Antibody Fv variants against the UPF0102 protein DJ90_6574

An arginine, set beside a proline in a helix, is the most distinctive residue of this site on the UPF0102 protein DJ90_6574 from Bacillota. The site also includes other basic helix residues, loop segments and hydrophobic strand residues. All structures and binding outcomes described here are computed, and none has been measured.

Target sequence: MRGDERKARGREAEQAAGDYLNTLGYTILKRNWRCRSGELDLIAKDGHTIVIVEVRSRSHRAAAFGTPAESITPRKIKQVRDTAAVYLHQTGQTLADVRFDVVAVTYGPEDKPTVEHIKNAF

Starting Fv: VH: QVQLVQSGAEVKKPGASVKVSCKASGYTFTDYYMNWVRQAPGQGLEWMGDINPKDGETQYDKKFQGRVTMTRDTSISTAYMELSRLRSDDTAVYYCARGLIDFRFTYSFDVWGQGTTVTVSS VL: DIQMTQSPSFLSASVGDRVTITCRASQGISKNLAWYQQKPEKAPKRLIYAASNLDSGVPSRFSGSGSGTEFTLTISSLQPEDFATYYCQQGYDYPFTFGQGTKLEIK

Predicted structure:
Amino acid sequence: MRGDERKARGREAEQAAGDYLNTLGYTILKRNWRCRSGELDLIAKDGHTIVIVEVRSRSHRAAAFGTPAESITPRKIKQVRDTAAVYLHQTGQTLADVRFDVVAVTYGPEDKPTVEHIKNAF
Amino acid sequence: QVQLVQSGAEVKKPGASVKVSCKASGYTFTDYYMNWVRQAPGQGLEWMGDINPKDGETQYDKKFQGRVTMTRDTSISTAYMELSRLRSDDTAVYYCARGLIDFRFTYSFDVWGQGTTVTVSS
Amino acid sequence: DIQMTQSPSFLSASVGDRVTITCRASQGISKNLAWYQQKPEKAPKRLIYAASNLDSGVPSRFSGSGSGTEFTLTISSLQPEDFATYYCQQGYDYPFTFGQGTKLEIK
């Protein structure tokens, strides 16, 4: 997959994840929120719980073979947690219930993605 | 087919250094973090640190900060752990272990080297 | 640091017994827990990842359950080859930590 296609795929995956979360009744609060610590893909609300959502795209072949998520690492998980702490502090939500979810968007050859939602992933 | 093969046993005096090697085969060396875990005689398992073989970045447990150095040579798929200023309580079996993030984004050590016994005595 | 506490530290049981080992985390770790078996003079071997998923080749008499702070490893019918030390390990946050171990002796 070329660089331009990966960027387009990443944006498509984030949109698909947001649409999926909306079907569950979550409210999307922010997309691609940044600070010096890093970036949060989606910030949503499930009732009173702030849900930090990491969005991963992967091919149907990778999902079928059970290979590890290519771009997620222990360091990335720590970065997401640290960045979320900054977000909560800056928005005055230091007492909020917080959850970290992953939404994996799997693409087949026809670009019709399937969505897997892993609550409390990390 | 995935294997981690470590260098042989070492006997050292207090104040010396030891460097243990861990050669990986059967997988793409740079795709997985390498961890080092030690076990003193009759004791439990103690995580020492890890290295990302792709860029050489490391994370060490505070207990070993300043005495441990983890490196790798990607051309021969080999990780190294060096522990300096050895003390008698550093006597242990030292393991390398491959870190794996699974489908549910949990992290654990799926493949272990055979261990390297390091004995520190006067 | 996340402390992992196993119970019991020692366990003696007969072939065919059902054995349960528990692991408690000092904070919530979701399902980020693995179980290892270690036989004398051998490297640890992962049995279970993500709290409940058996590794390939692990006998079905082994099972894991739990989430959050409390986890169990169960051996439904103990076999002679199951005598070993068992460790839990959290993969939630640095530094990664292990329980102190449970030594299982077969009568």

Heavy- and light-chain residues carry the prefixes H: and L:, target residues carry none, and numbering is sequential along each chain. Each mutant is made from and compared with the parent sequence, meaning the best design so far.

The first mutant, H:Asp50Tyr with L:Tyr92Glu, is predicted to bind far worse than the starting Fv. In the parent, H:Asp50 in CDR-H2 forms a salt bridge with Arg75, while L:Tyr92 in CDR-L3 lies against Arg81 and Phe122 and hydrogen-bonds to Arg81 through its backbone. The mutant cannot be placed reliably, and losing either the charge pair or the aromatic ring could be responsible.

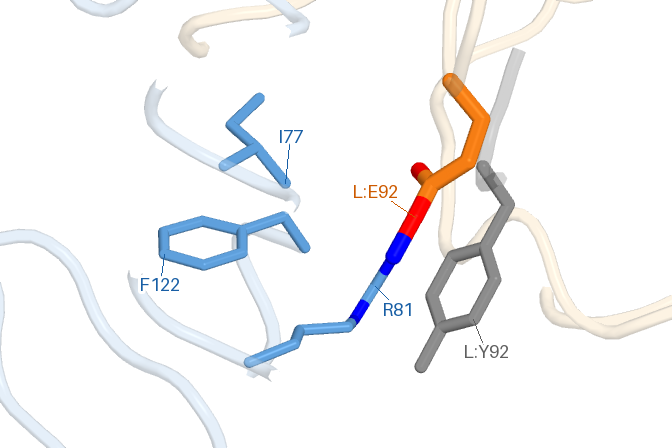
L:Tyr92Glu is shown with Ile77, Arg81 and Phe122, with the old side chain gray, the new one orange and target residues blue. These views use one predicted model apiece and draw its polar contacts as dashes; some don't hold up in repeat predictions, and the text doesn't count them.

H:Tyr107Arg with L:Ser30Ala is computed to be strongly unfavorable. The CDR-H3 tyrosine rests on Pro74, and the CDR-L1 serine hydrogen-bonds to the Asn120 backbone. No dependable complex emerges, but a cationic arginine is plausibly a poor cover for a proline among basic residues, and alanine lacks the serine hydroxyl.

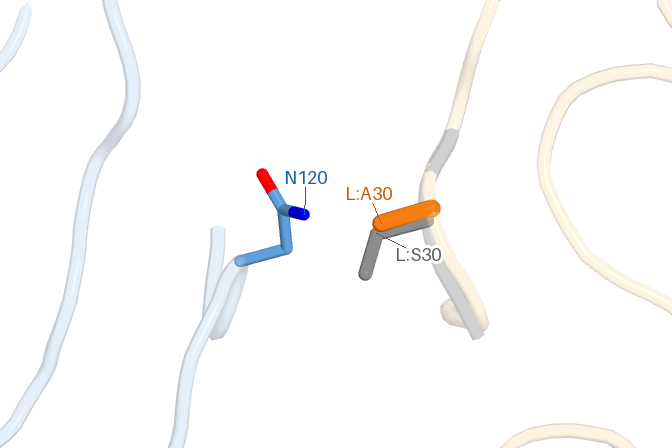
L:Ser30Ala is overlaid on the parent pose beside Asn120.

The pair L:Ser30Gly and L:Tyr92Val scores far below the parent sequence. It removes the hydroxyl near Asn120 and replaces the ring against Arg81 and Phe122 with a short, branched side chain. Valine may not span that surface, although the mutant's binding geometry is uncertain.

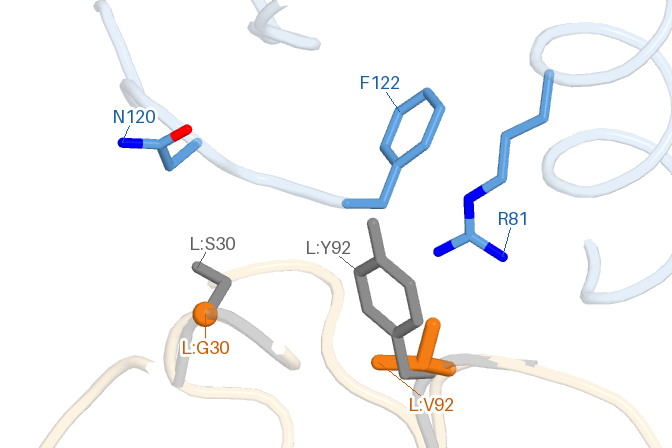
L:Tyr92Val and L:Ser30Gly are overlaid on the parent pose with Arg81, Asn120 and Phe122.

Together, H:Asp31Ser and L:Ser30Asn are predicted to be beneficial, and both are carried forward. H:Asp31 in CDR-H1 has no stable contact, whereas serine grazes Pro68 and Ala69. L:Asn30 gives up the hydrogen bond and only brushes Asn120 and Phe122, while H:Phe105 in CDR-H3 gains packing against Ala121. These modest shifts do not clearly explain the gain.

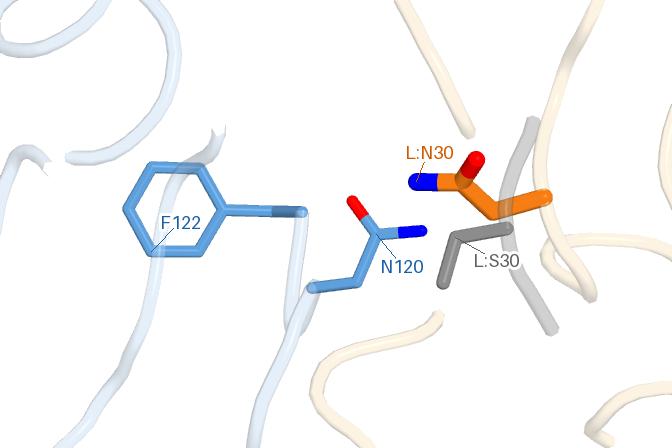
L:Ser30Asn is shown with Asn120 and Phe122.

Combining H:Lys54Asn with H:Tyr107Phe is expected to reduce affinity sharply. H:Lys54 in CDR-H2 makes no persistent contact, and phenylalanine retains the ring that meets Pro74, dropping only the hydroxyl. The mutant has no trustworthy pose, and the parent's contacts do not account for so large an effect.

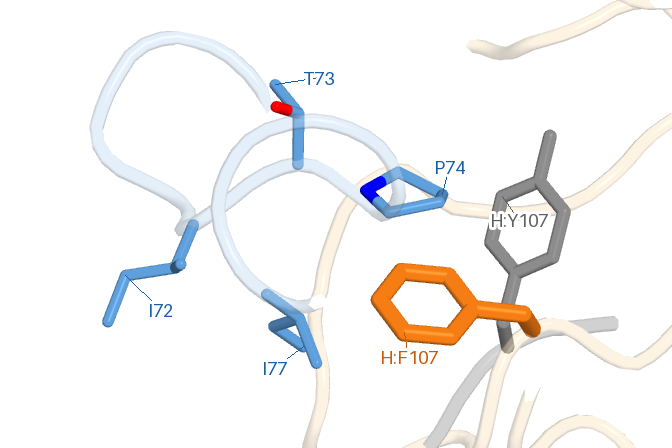
H:Tyr107Phe is shown with Ile72, Thr73, Pro74 and Ile77.

The mutant carrying H:Tyr33Gln and H:Asn52Ser scores above the parent sequence and replaces it. Glutamine in CDR-H1 keeps the tyrosine's packing on Thr73 and Pro74 but not on Arg75, and the CDR-H2 serine, like the asparagine, makes only glancing contact. Elsewhere, H:Glu57 settles against Arg75, H:Phe103 reaches Ala104, and H:Phe105 trades Ile118 for Ile77. Arg75 loses its salt bridge to H:Asp50 and its hydrogen bond to L:Tyr94. The smaller side chains may let the loops repack enough to offset those losses.

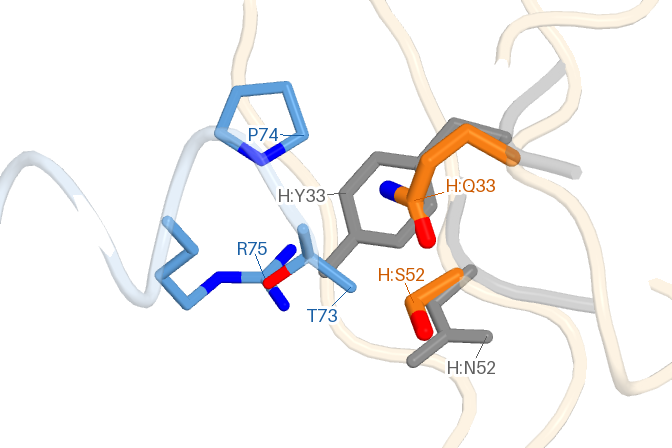
H:Tyr33Gln and H:Asn52Ser are shown with Thr73, Pro74 and Arg75.

H:Ile101Leu with H:Tyr107Trp is predicted to be highly deleterious. H:Ile101 in CDR-H3 fits against Ile72, Thr73, Pro74 and Ile77, whereas leucine packs only against Thr73 and makes a main-chain hydrogen bond with Ile72. Tryptophan extends to Thr73 and Ile77 and bonds to the Ile72 backbone, and L:Asn30 bonds to the Phe122 backbone. However, H:Phe103 leaves Ala104, and H:Phe105 leaves Ile77 and Phe122. The new hydrogen bonds apparently do not repay the disturbed hydrophobic fit.

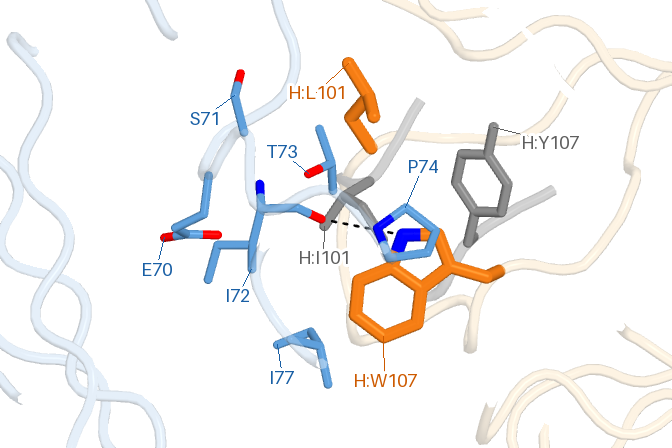
H:Ile101Leu and H:Tyr107Trp are shown with Ile72, Thr73, Pro74 and Ile77.

With L:Tyr92Gln and L:Tyr94Asp, the Fv is predicted to bind much worse. Glutamine scarcely reaches Arg81 and Phe122, and the backbone hydrogen bond disappears. Aspartate exchanges packing on Pro74 for a salt bridge with Lys78, suggesting that this charge pair cannot replace the aromatic surface of CDR-L3.

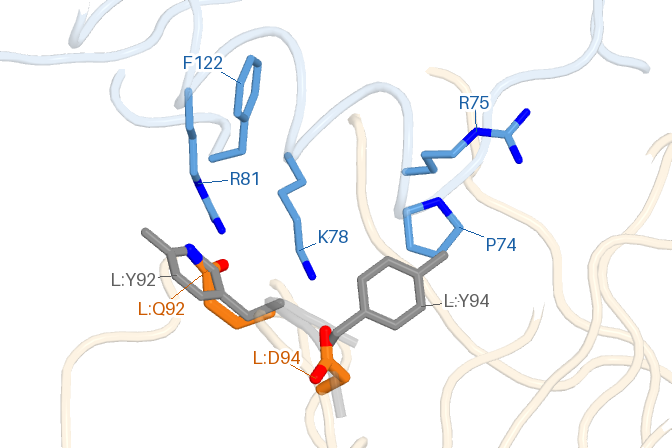
L:Tyr92Gln and L:Tyr94Asp are shown with Pro74, Lys78, Arg81 and Phe122.

H:Gln33Glu plus H:Glu57Asp is expected to enhance affinity, and this mutant becomes the parent sequence. H:Glu33 keeps Thr73, leaves Pro74, and both packs and forms a salt bridge with Arg75. H:Asp57 replaces simple packing on that arginine with a salt bridge and a backbone hydrogen bond. The H:Asp50 salt bridge returns, and H:Ser52 closes against Arg75. H:Phe105 regains Ile118 while releasing Ile77 and Phe122, and H:Phe103 loses Ala104. Surrounding the positive guanidinium group with carboxylates probably drives the gain, though neither mutation is tested alone.

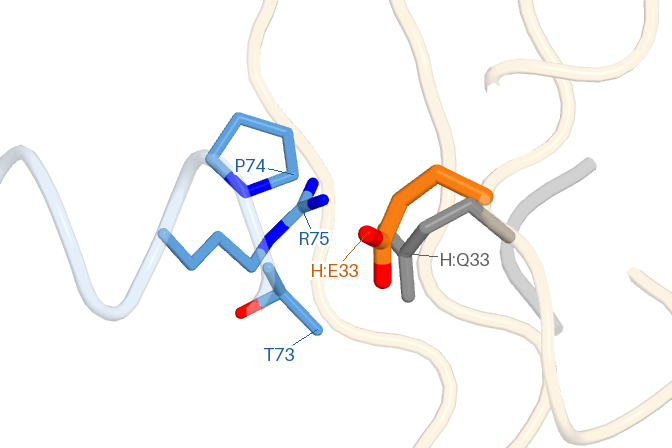
H:Gln33Glu is shown with Thr73, Pro74 and Arg75.

Introducing H:Tyr107Val and L:Tyr92Gln is computed to be very unfavorable. Valine still meets Pro74, and glutamine keeps the backbone hydrogen bond to Arg81 but no longer packs against it. H:Glu33 gains contact with Pro74 and H:Asp50 a backbone hydrogen bond to Arg75, yet these seem insufficient to compensate for the missing rings.

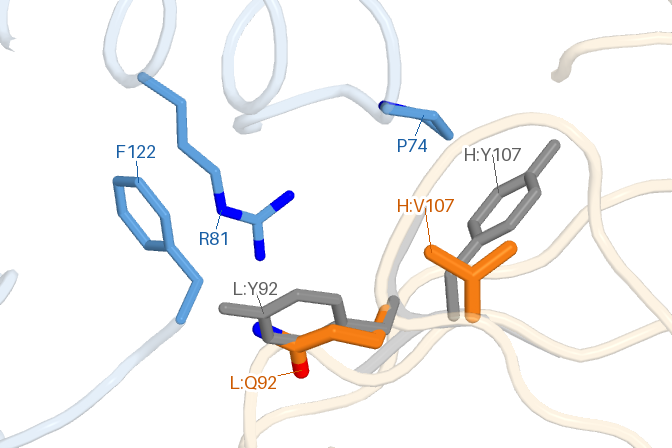
L:Tyr92Gln and H:Tyr107Val are shown with Pro74, Arg81 and Phe122.

H:Arg104Asn with L:Tyr94Glu scores far below the parent sequence. Either residue at H:104 only skims Ala121. L:Tyr94 lies against Pro74 and Lys78 and hydrogen-bonds to Arg75, whereas glutamate hardly engages Arg75 or Lys78, and H:Ser52 also loses its packing on Arg75. Removal of the tyrosine is the likelier cause, since a complementary charge here yields no salt bridge in return.

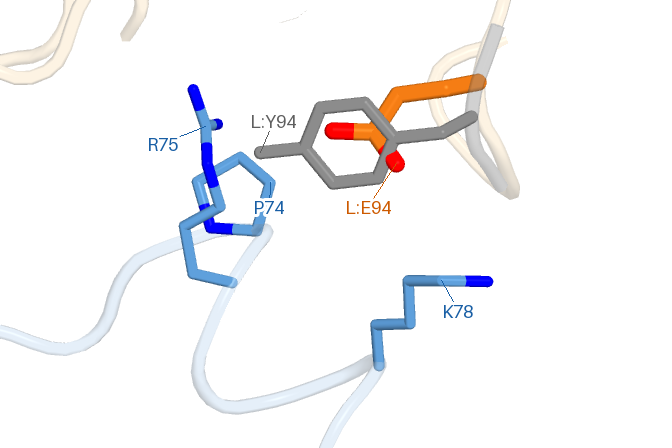
L:Tyr94Glu is shown with Pro74, Arg75 and Lys78.

The combination of H:Phe105Gly and L:Asn30Asp is predicted to be severely deleterious. The phenylalanine covers a hydrophobic patch of Ile72, Val102, Ile118 and Ala121, while the asparagine is marginal to Asn120 and Phe122. No reliable arrangement is found for the mutant, but glycine would presumably leave the patch bare and loosen CDR-H3.

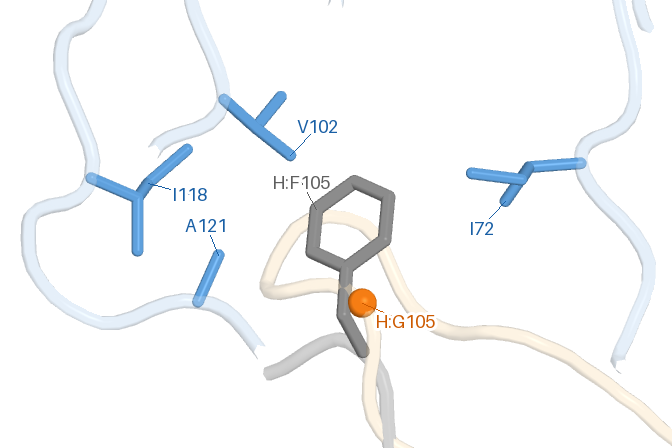
H:Phe105Gly is shown with Ile72, Val102, Ile118 and Ala121.

H:Glu33Asp paired with H:Tyr107Phe is expected to reduce affinity. Aspartate preserves the Arg75 salt bridge but loses packing against Thr73 and Arg75, while phenylalanine stays on Pro74. The shorter acid may be at fault, but so may the missing hydroxyl, since the earlier mutant containing H:Tyr107Phe also scores below its parent.

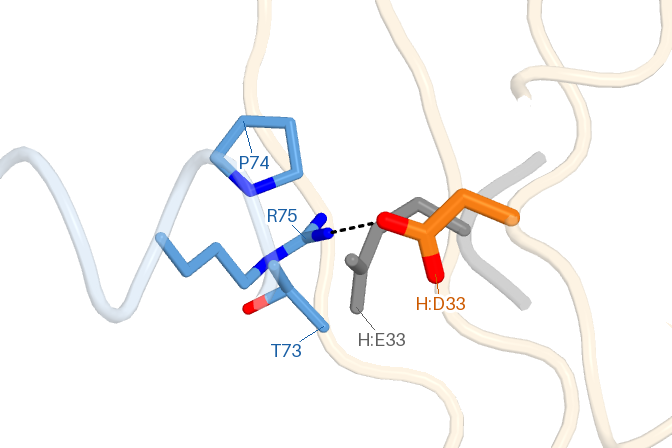
H:Glu33Asp is shown with Thr73, Pro74 and Arg75.

A mutant with H:Glu33Tyr and H:Ser52Asn, the starting residues at both positions, is predicted to bind worse. Tyrosine lies against Pro74 and Arg75 but forfeits the salt bridge and the Thr73 contact. Asparagine does not maintain the serine's contact with Arg75, and L:Phe96 loses its packing on Pro74. This is consistent with the arginine preferring an acid alongside a small neighbor.

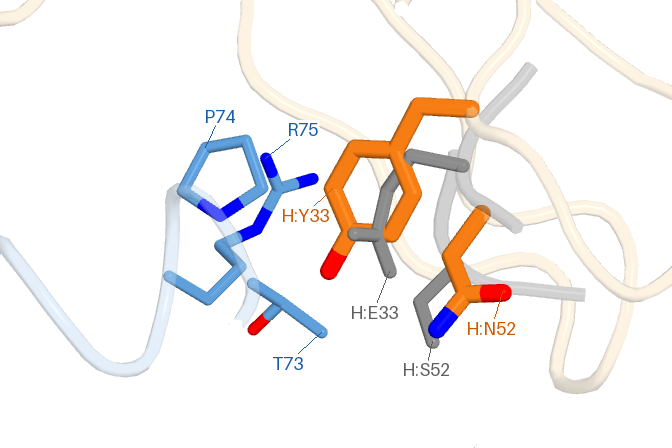
H:Glu33Tyr and H:Ser52Asn are shown with Thr73, Pro74 and Arg75.

The best design overall carries H:Asp31Ser, H:Tyr33Glu, H:Asn52Ser, H:Glu57Asp and L:Ser30Asn. It is predicted to bind far better than the starting Fv, with moderate confidence in the modelled interface.

Final Fv: VH: QVQLVQSGAEVKKPGASVKVSCKASGYTFTSYEMNWVRQAPGQGLEWMGDISPKDGDTQYDKKFQGRVTMTRDTSISTAYMELSRLRSDDTAVYYCARGLIDFRFTYSFDVWGQGTTVTVSS VL: DIQMTQSPSFLSASVGDRVTITCRASQGINKNLAWYQQKPEKAPKRLIYAASNLDSGVPSRFSGSGSGTEFTLTISSLQPEDFATYYCQQGYDYPFTFGQGTKLEIK

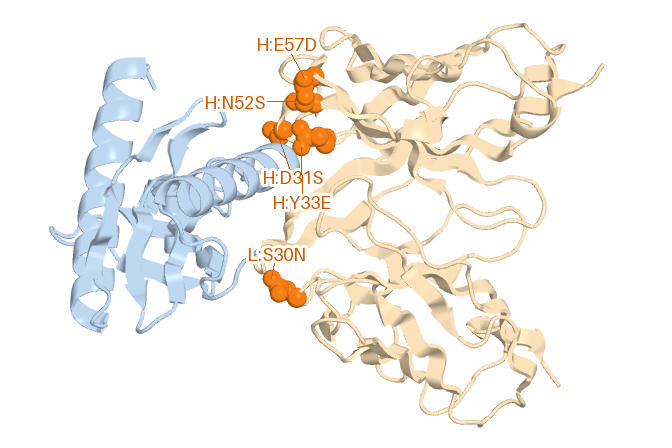
The final complex is shown with the target pale blue, the binder pale orange and side chains that differ from the start as orange spheres.

For this target, the predictions favor an acidic cradle for Arg75, formed by glutamate at H:33 and aspartates at H:50 and H:57, with a small serine at H:52. They also favor close nonpolar packing: isoleucine at H:101 along Ile72 to Pro74, phenylalanine at H:105 on the patch around Val102 and Ile118, tyrosines at H:107 and L:94 with L:Phe96 around Pro74, and tyrosine at L:92 against Arg81. They disfavor exchanging the CDR-L3 tyrosines for acids or smaller residues, even beside basic target residues, and replacing the CDR-H3 packing residues, even conservatively. Because every mutant carries a pair of mutations, these preferences at single positions remain inferences.